Biochemist: The target is an ADF-H domain-containing protein from Metastrongylidae, with this sequence: MSRFITTCGISRGLRERLRSFKFSKSTSLNALILKVDRDAQQIVLEDSIEDCSIDEVRRELSQQPRFVLLSYVLRHADGRLSYPMCLVFYSLKMRSVAHSPLRELAGKQGCSPELQMMYAGSKENVVQECEVTNNFEIRDAEELTKEYLDLRLG

The starting minibinder is: GKKVRAQIVGAEYDDDGDDYEVFIMVAKPVKVDGKEKYKVTFFKLLLDDDDNIIDAESKSFTGSMNFEEDDFVELDVNEEIAELIKNA

Structure prediction before any mutation:
Amino acid sequence: MSRFITTCGISRGLRERLRSFKFSKSTSLNALILKVDRDAQQIVLEDSIEDCSIDEVRRELSQQPRFVLLSYVLRHADGRLSYPMCLVFYSLKMRSVAHSPLRELAGKQGCSPELQMMYAGSKENVVQECEVTNNFEIRDAEELTKEYLDLRLG
Amino acid sequence: GKKVRAQIVGAEYDDDGDDYEVFIMVAKPVKVDGKEKYKVTFFKLLLDDDDNIIDAESKSFTGSMNFEEDDFVELDVNEEIAELIKNA
Repeated sequence: MSRFITTCGISRGLRERLRSFKFSKSTSLNALILKVDRDAQQIVLEDSIEDCSIDEVRRELSQQPRFVLLSYVLRHADGRLSYPMCLVFYSLKMRSVAHSPLRELAGKQGCSPELQMMYAGSKENVVQECEVTNNFEIRDAEELTKEYLDLRLG
Repeated sequence: GKKVRAQIVGAEYDDDGDDYEVFIMVAKPVKVDGKEKYKVTFFKLLLDDDDNIIDAESKSFTGSMNFEEDDFVELDVNEEIAELIKNA
């Protein structure tokens, strides 16, 4: 009841990995999957996926919120390639129910409300540490598609 | 009751009976260096069966947020809860 934490720091291990990710010269799609470590109150690296497809990244998303840092391969209309980095916040946010008594909402959400708040409250720190200019929120893993990213980054 | 605009993040029963926790988010637009951002406040409320506040905690941050129109709903709450949210 008494520990109400909504903002996490970045773990040392993740900070080091973010540095190497940012300086990579890779021309393929690469992803870092980041999670909240509730006990440490830190964002940590959960998994790294190299030279992959967006479908592989989508299949790695669980039934829990996550941050996904992508080094994406973007084809422009003139045929040029660029490799923008972006952060995808997989929030798993549930629709609010406007007319229910508050107590009737208990037990109906898909994941822990505290965990959802920790992810939402930590997003700005993650964006700053990743040094990305583009960030997006998805609420369903099926939203994470090549078409979605091409539209948002193009 | 009173009307407030907020997001219900979730609710959970306390193991100690009929008390329950409600997690609420509110957001207010603010300008920081000419950019539009939001002051976001999270509430963790412990409520009894009549929705009296047993305990309340809040944390705020300011950041760039991608809110959709249906992320917030109009809630009908008692005066204690409405005052807490209004003062966020």

Structural biologist: All structures and shifts in binding discussed here are computed predictions, untested by experiment.

Biochemist: What does F23->I/S58->M do to the binder?

Structural biologist: It scores below the start, which remains our template. Isoleucine meets target P113, E114 and M117 as phenylalanine did, and position 58 still only grazes target F4. Losses elsewhere, including binder K37's salt bridge to target E124, may explain the drop.

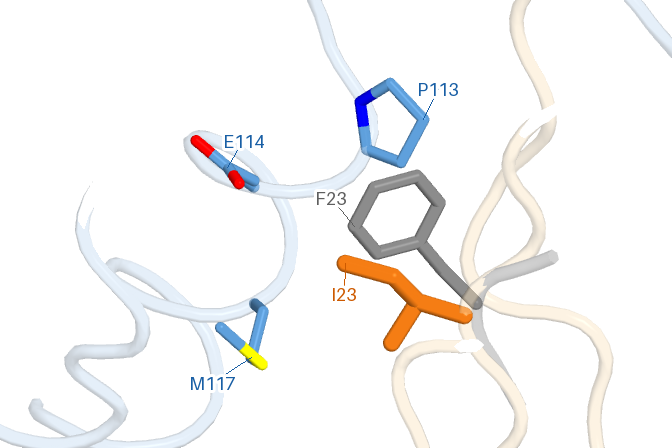
F23->I beside target P113, E114 and M117, with the old side chain gray, the new one orange and target residues blue. Only one of the repeated predictions is pictured each time, with dashes for its possible hydrogen bonds; the text counts only contacts that most of the models share.

Biochemist: And F42->I/F61->Y?

Structural biologist: That variant scores far below the template. Originally, F42 on strand 3 rests against target T6 and M117, and F61 on strand 4 against target A120 and G121. The variant cannot be placed reliably, so there are no new contacts to explain it.

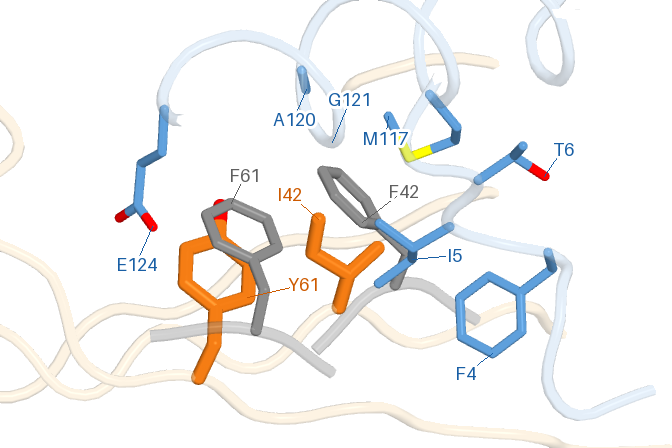
F42->I/F61->Y near target T6, M117, A120 and G121.

Biochemist: What about E57->I?

Structural biologist: It scores above the template and replaces it. This strand 4 position keeps its contact with target F4 and adds target M1. A hydrophobic side chain probably suits those nonpolar neighbours better than a charged one.

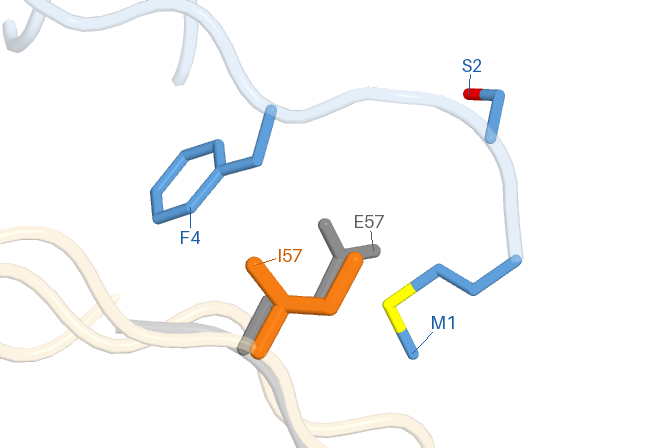
E57->I beside target M1, S2 and F4.

Biochemist: How does A11->V/F61->Q fare?

Structural biologist: Above the template, so both changes carry forward. On strand 1, valine preserves alanine's contacts, including target L105 and A106. Where F61 leaned on target G121, glutamine hydrogen-bonds to that residue's backbone and to target T7. Satisfying those polar groups may help, though neither change is tested alone.

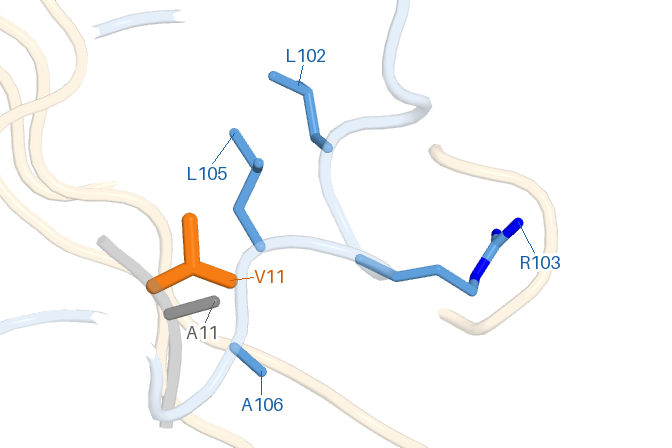
A11->V near target L102, R103, L105 and A106.

Biochemist: What happens with D49->E/K59->E?

Structural biologist: The pair scores below the template. Binder loop position 49 keeps a backbone hydrogen bond to target R103 but loses the salt bridge. On strand 4, K59 touched target F4 and T6 and bonded to F4's backbone, whereas glutamate retains only T6. Its carboxylate cannot donate a hydrogen bond, which may contribute.

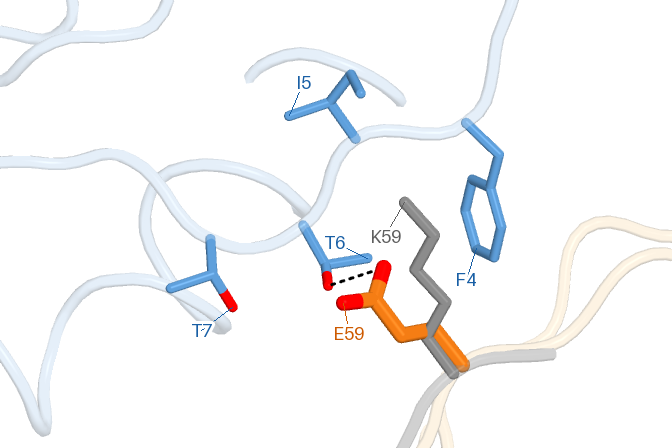
K59->E beside target F4, I5, T6 and T7.

Biochemist: And I57->F/M65->L?

Structural biologist: This scores above the template and becomes the new one. F57 lies against target R3 as well as F4. In a binder loop, leucine settles against target A120 and K123, which methionine only brushed. Closer packing at either site could account for the gain.

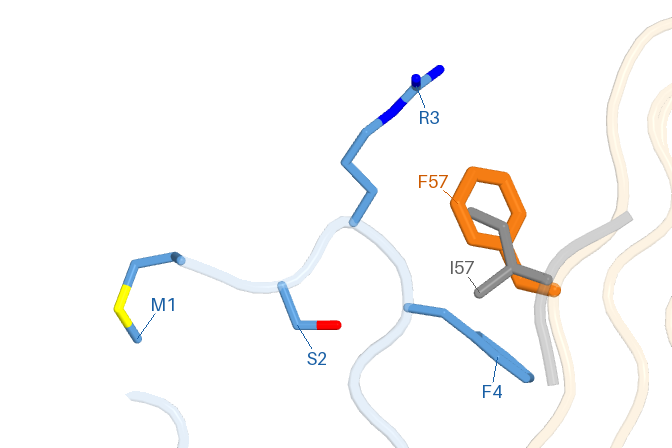
I57->F beside target M1, S2, R3 and F4.

Biochemist: Where does M25->S/F42->V land?

Structural biologist: Far below the template. Binder F42 spans target F4, T6, M117, A120 and G121, while valine reaches only I5 and M117. On strand 2, serine loses methionine's light touch on target M117 and A120. Shrinking both side chains probably leaves this patch underfilled.

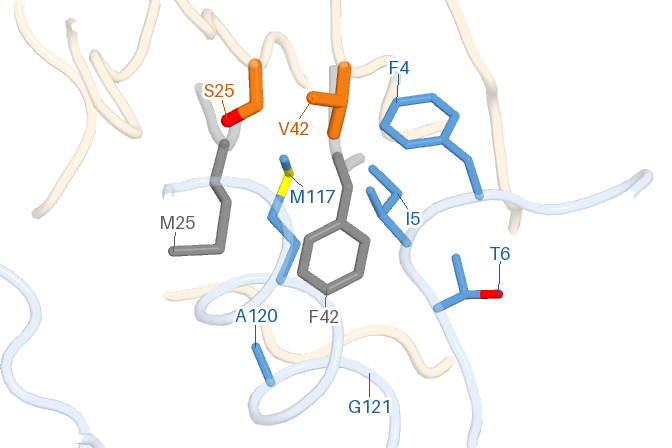
M25->S/F42->V near target F4, I5, T6, M117, A120 and G121.

Biochemist: What about K44->Q/L75->F?

Structural biologist: It scores below the template. On strand 3, K44 contacts target F4 and bonds to the backbone of target R3. Glutamine instead touches target M1 and I5 and bonds to the backbones of S2 and F4. On strand 5, position 75 trades a faint contact with target L102 for S96. These gains may not repay binder F42's lost contacts with target F4 and T6.

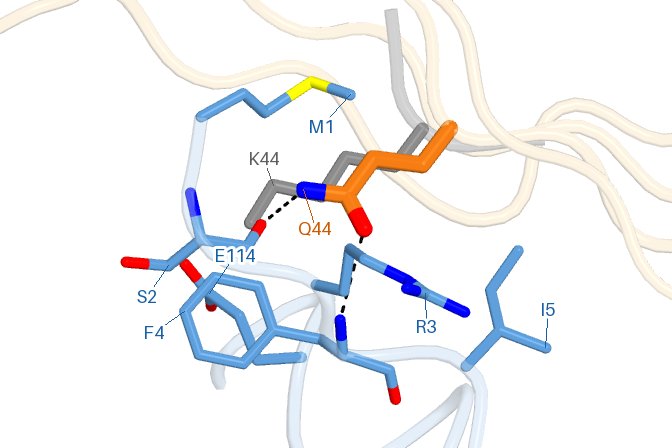
K44->Q beside target M1 through I5 and E114.

Biochemist: And K44->Q/L65->F?

Structural biologist: That combination scores far below the template. Glutamine again bonds to the target backbone at S2 and F4, while F65 loses leucine's hold on target A120 and K123. The ring may fit poorly there, although its effect is not isolated.

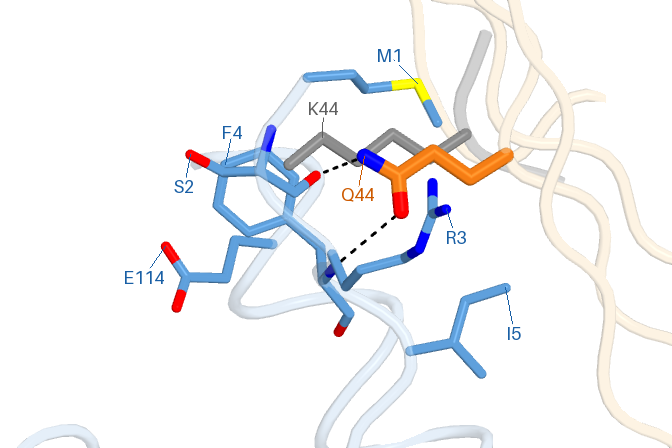
K44->Q near target M1, S2, R3 and F4.

Biochemist: What does I8->L do?

Structural biologist: It scores level with the template, so I8 stays. Both strand 1 side chains contact target L105, and leucine also reaches target M94, without evident benefit. The site seems to tolerate either of these similar hydrophobic residues.

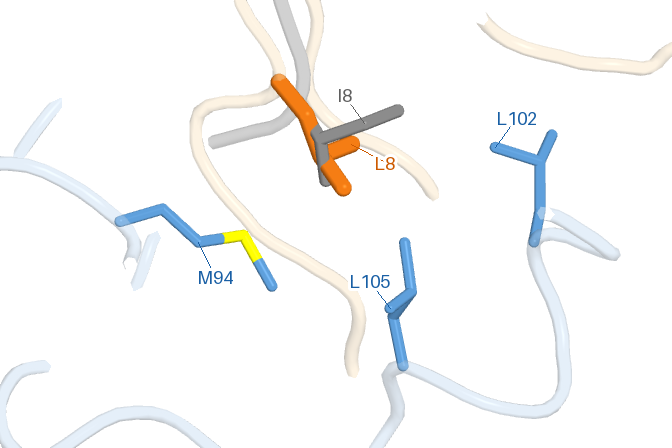
I8->L beside target M94, L102 and L105.

Biochemist: How about K44->H?

Structural biologist: This single change scores far below the template. Histidine engages target M1 and S2 in place of R3 and F4, the binder shifts, and its F42 loses target F4. Lysine's reach and positive charge may help seat this region in a way that shorter, mostly neutral histidine cannot.

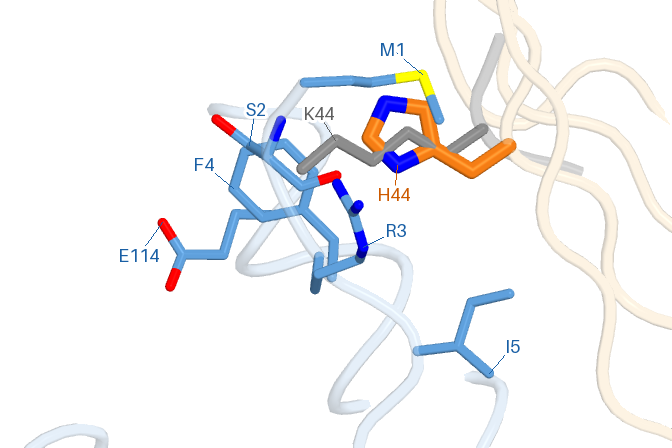
K44->H beside target M1 through I5 and E114.

Biochemist: What comes of Q7->H/L45->I?

Structural biologist: It scores above the template, and both changes are kept. On strand 1, glutamine scarcely reached target K93, whereas histidine rests against it and hydrogen-bonds to target S96. Binder K44 also gains a salt bridge to target E114. Position 45 on strand 3 has no lasting target contact either way, but an indirect contribution remains possible.

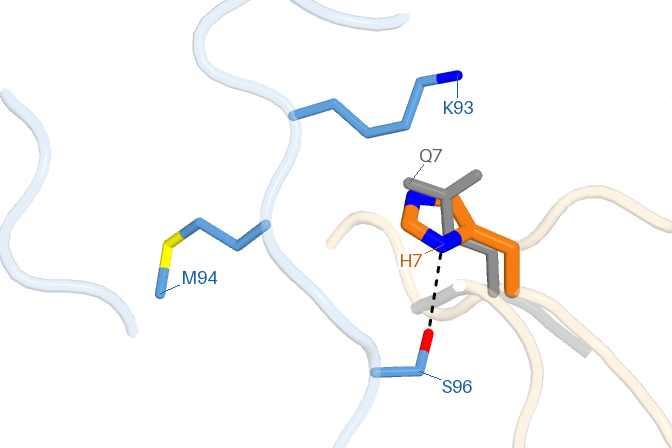
Q7->H beside target K93, M94 and S96.

Biochemist: And I8->M/D71->W?

Structural biologist: The variant scores below the new template. Binder position 8 leaves target S96 and L105 for M94, P113, Q116 and M117. At loop position 71, tryptophan lies against target E137 and R139 but gives up aspartate's salt bridge to R139. The binder shifts and H7 loses its contacts, suggesting that the pair disturbs the fit.

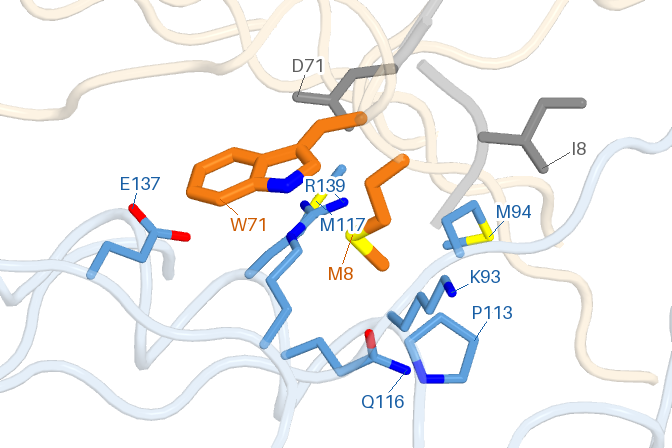
I8->M/D71->W near target M94, P113, Q116, M117, E137 and R139.

Biochemist: How does Y13->D/F57->T compare?

Structural biologist: It scores below the template. On strand 1, tyrosine lay along target R103 and bonded to its backbone. Aspartate forms a salt bridge with R103 instead and touches target A106. Threonine still meets target F4. Losing aromatic surface at either position may outweigh the new charge pair.

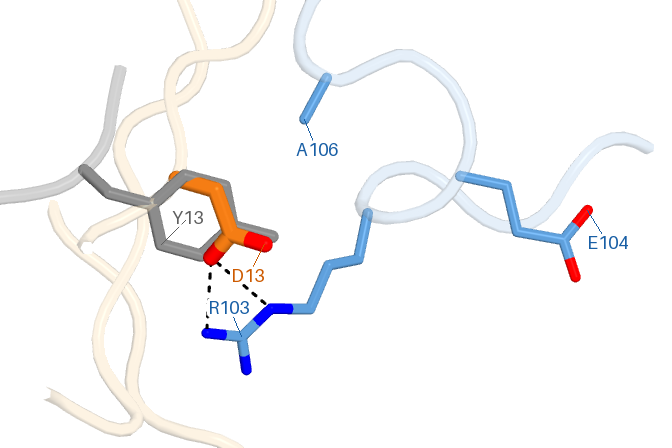
Y13->D beside target R103, E104 and A106.

Biochemist: What about V9->E/K44->M?

Structural biologist: Together they score far below the template. On strand 1, valine contacts target P113, Q116 and M117, while glutamate loses Q116 and puts a charge against nonpolar neighbours. Methionine keeps target F4 but cannot form lysine's salt bridge with target E114. Either change could be costly.

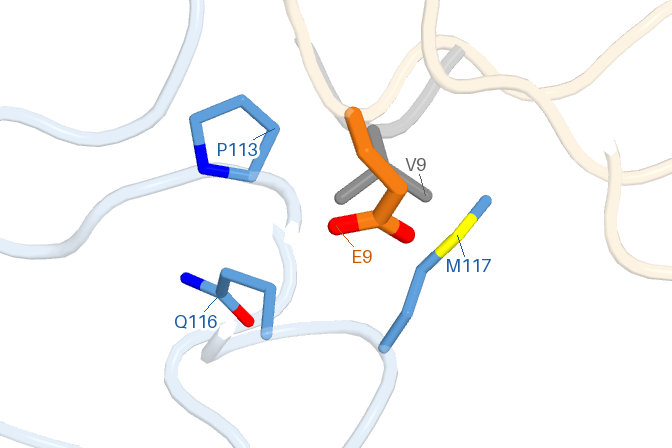
V9->E beside target P113, Q116 and M117.

Biochemist: Which design is best overall?

Structural biologist: The template carrying Q7->H/A11->V/L45->I/E57->F/F61->Q/M65->L. It scores far above the start, with a confidently predicted interface. Its sequence is: GKKVRAHIVGVEYDDDGDDYEVFIMVAKPVKVDGKEKYKVTFFKILLDDDDNIIDAFSKSQTGSLNFEEDDFVELDVNEEIAELIKNA

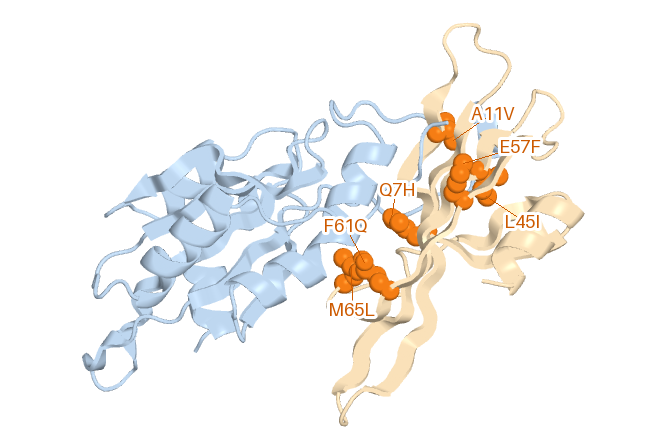
The final complex, with the target pale blue, the binder pale orange and side chains that differ from the start as orange spheres.

Biochemist: So what does this target want from a binder?

Structural biologist: The predictions favor hydrophobic coverage of the target helix around P113, M117 and A120, supplied by binder V9, F23, F42 and L65. They also favor isoleucine or phenylalanine at binder position 57, beside target F4, and accept isoleucine or leucine at position 8, against target L105.

Around that core, the favored design pairs binder K44 with target E114 and binder D71 with target R139. Binder H7, Y13, K59 and Q61 offer hydrogen bonds to target S96, R103, F4 and G121, respectively.

The predictions argue most directly against replacing binder K44, since every variant that does so scores below its template. They also discourage shrinking F42, placing acidic residues at binder positions 9, 13 or 59, and putting bulky rings at 65 or 71, though those lessons come from paired changes and are less certain.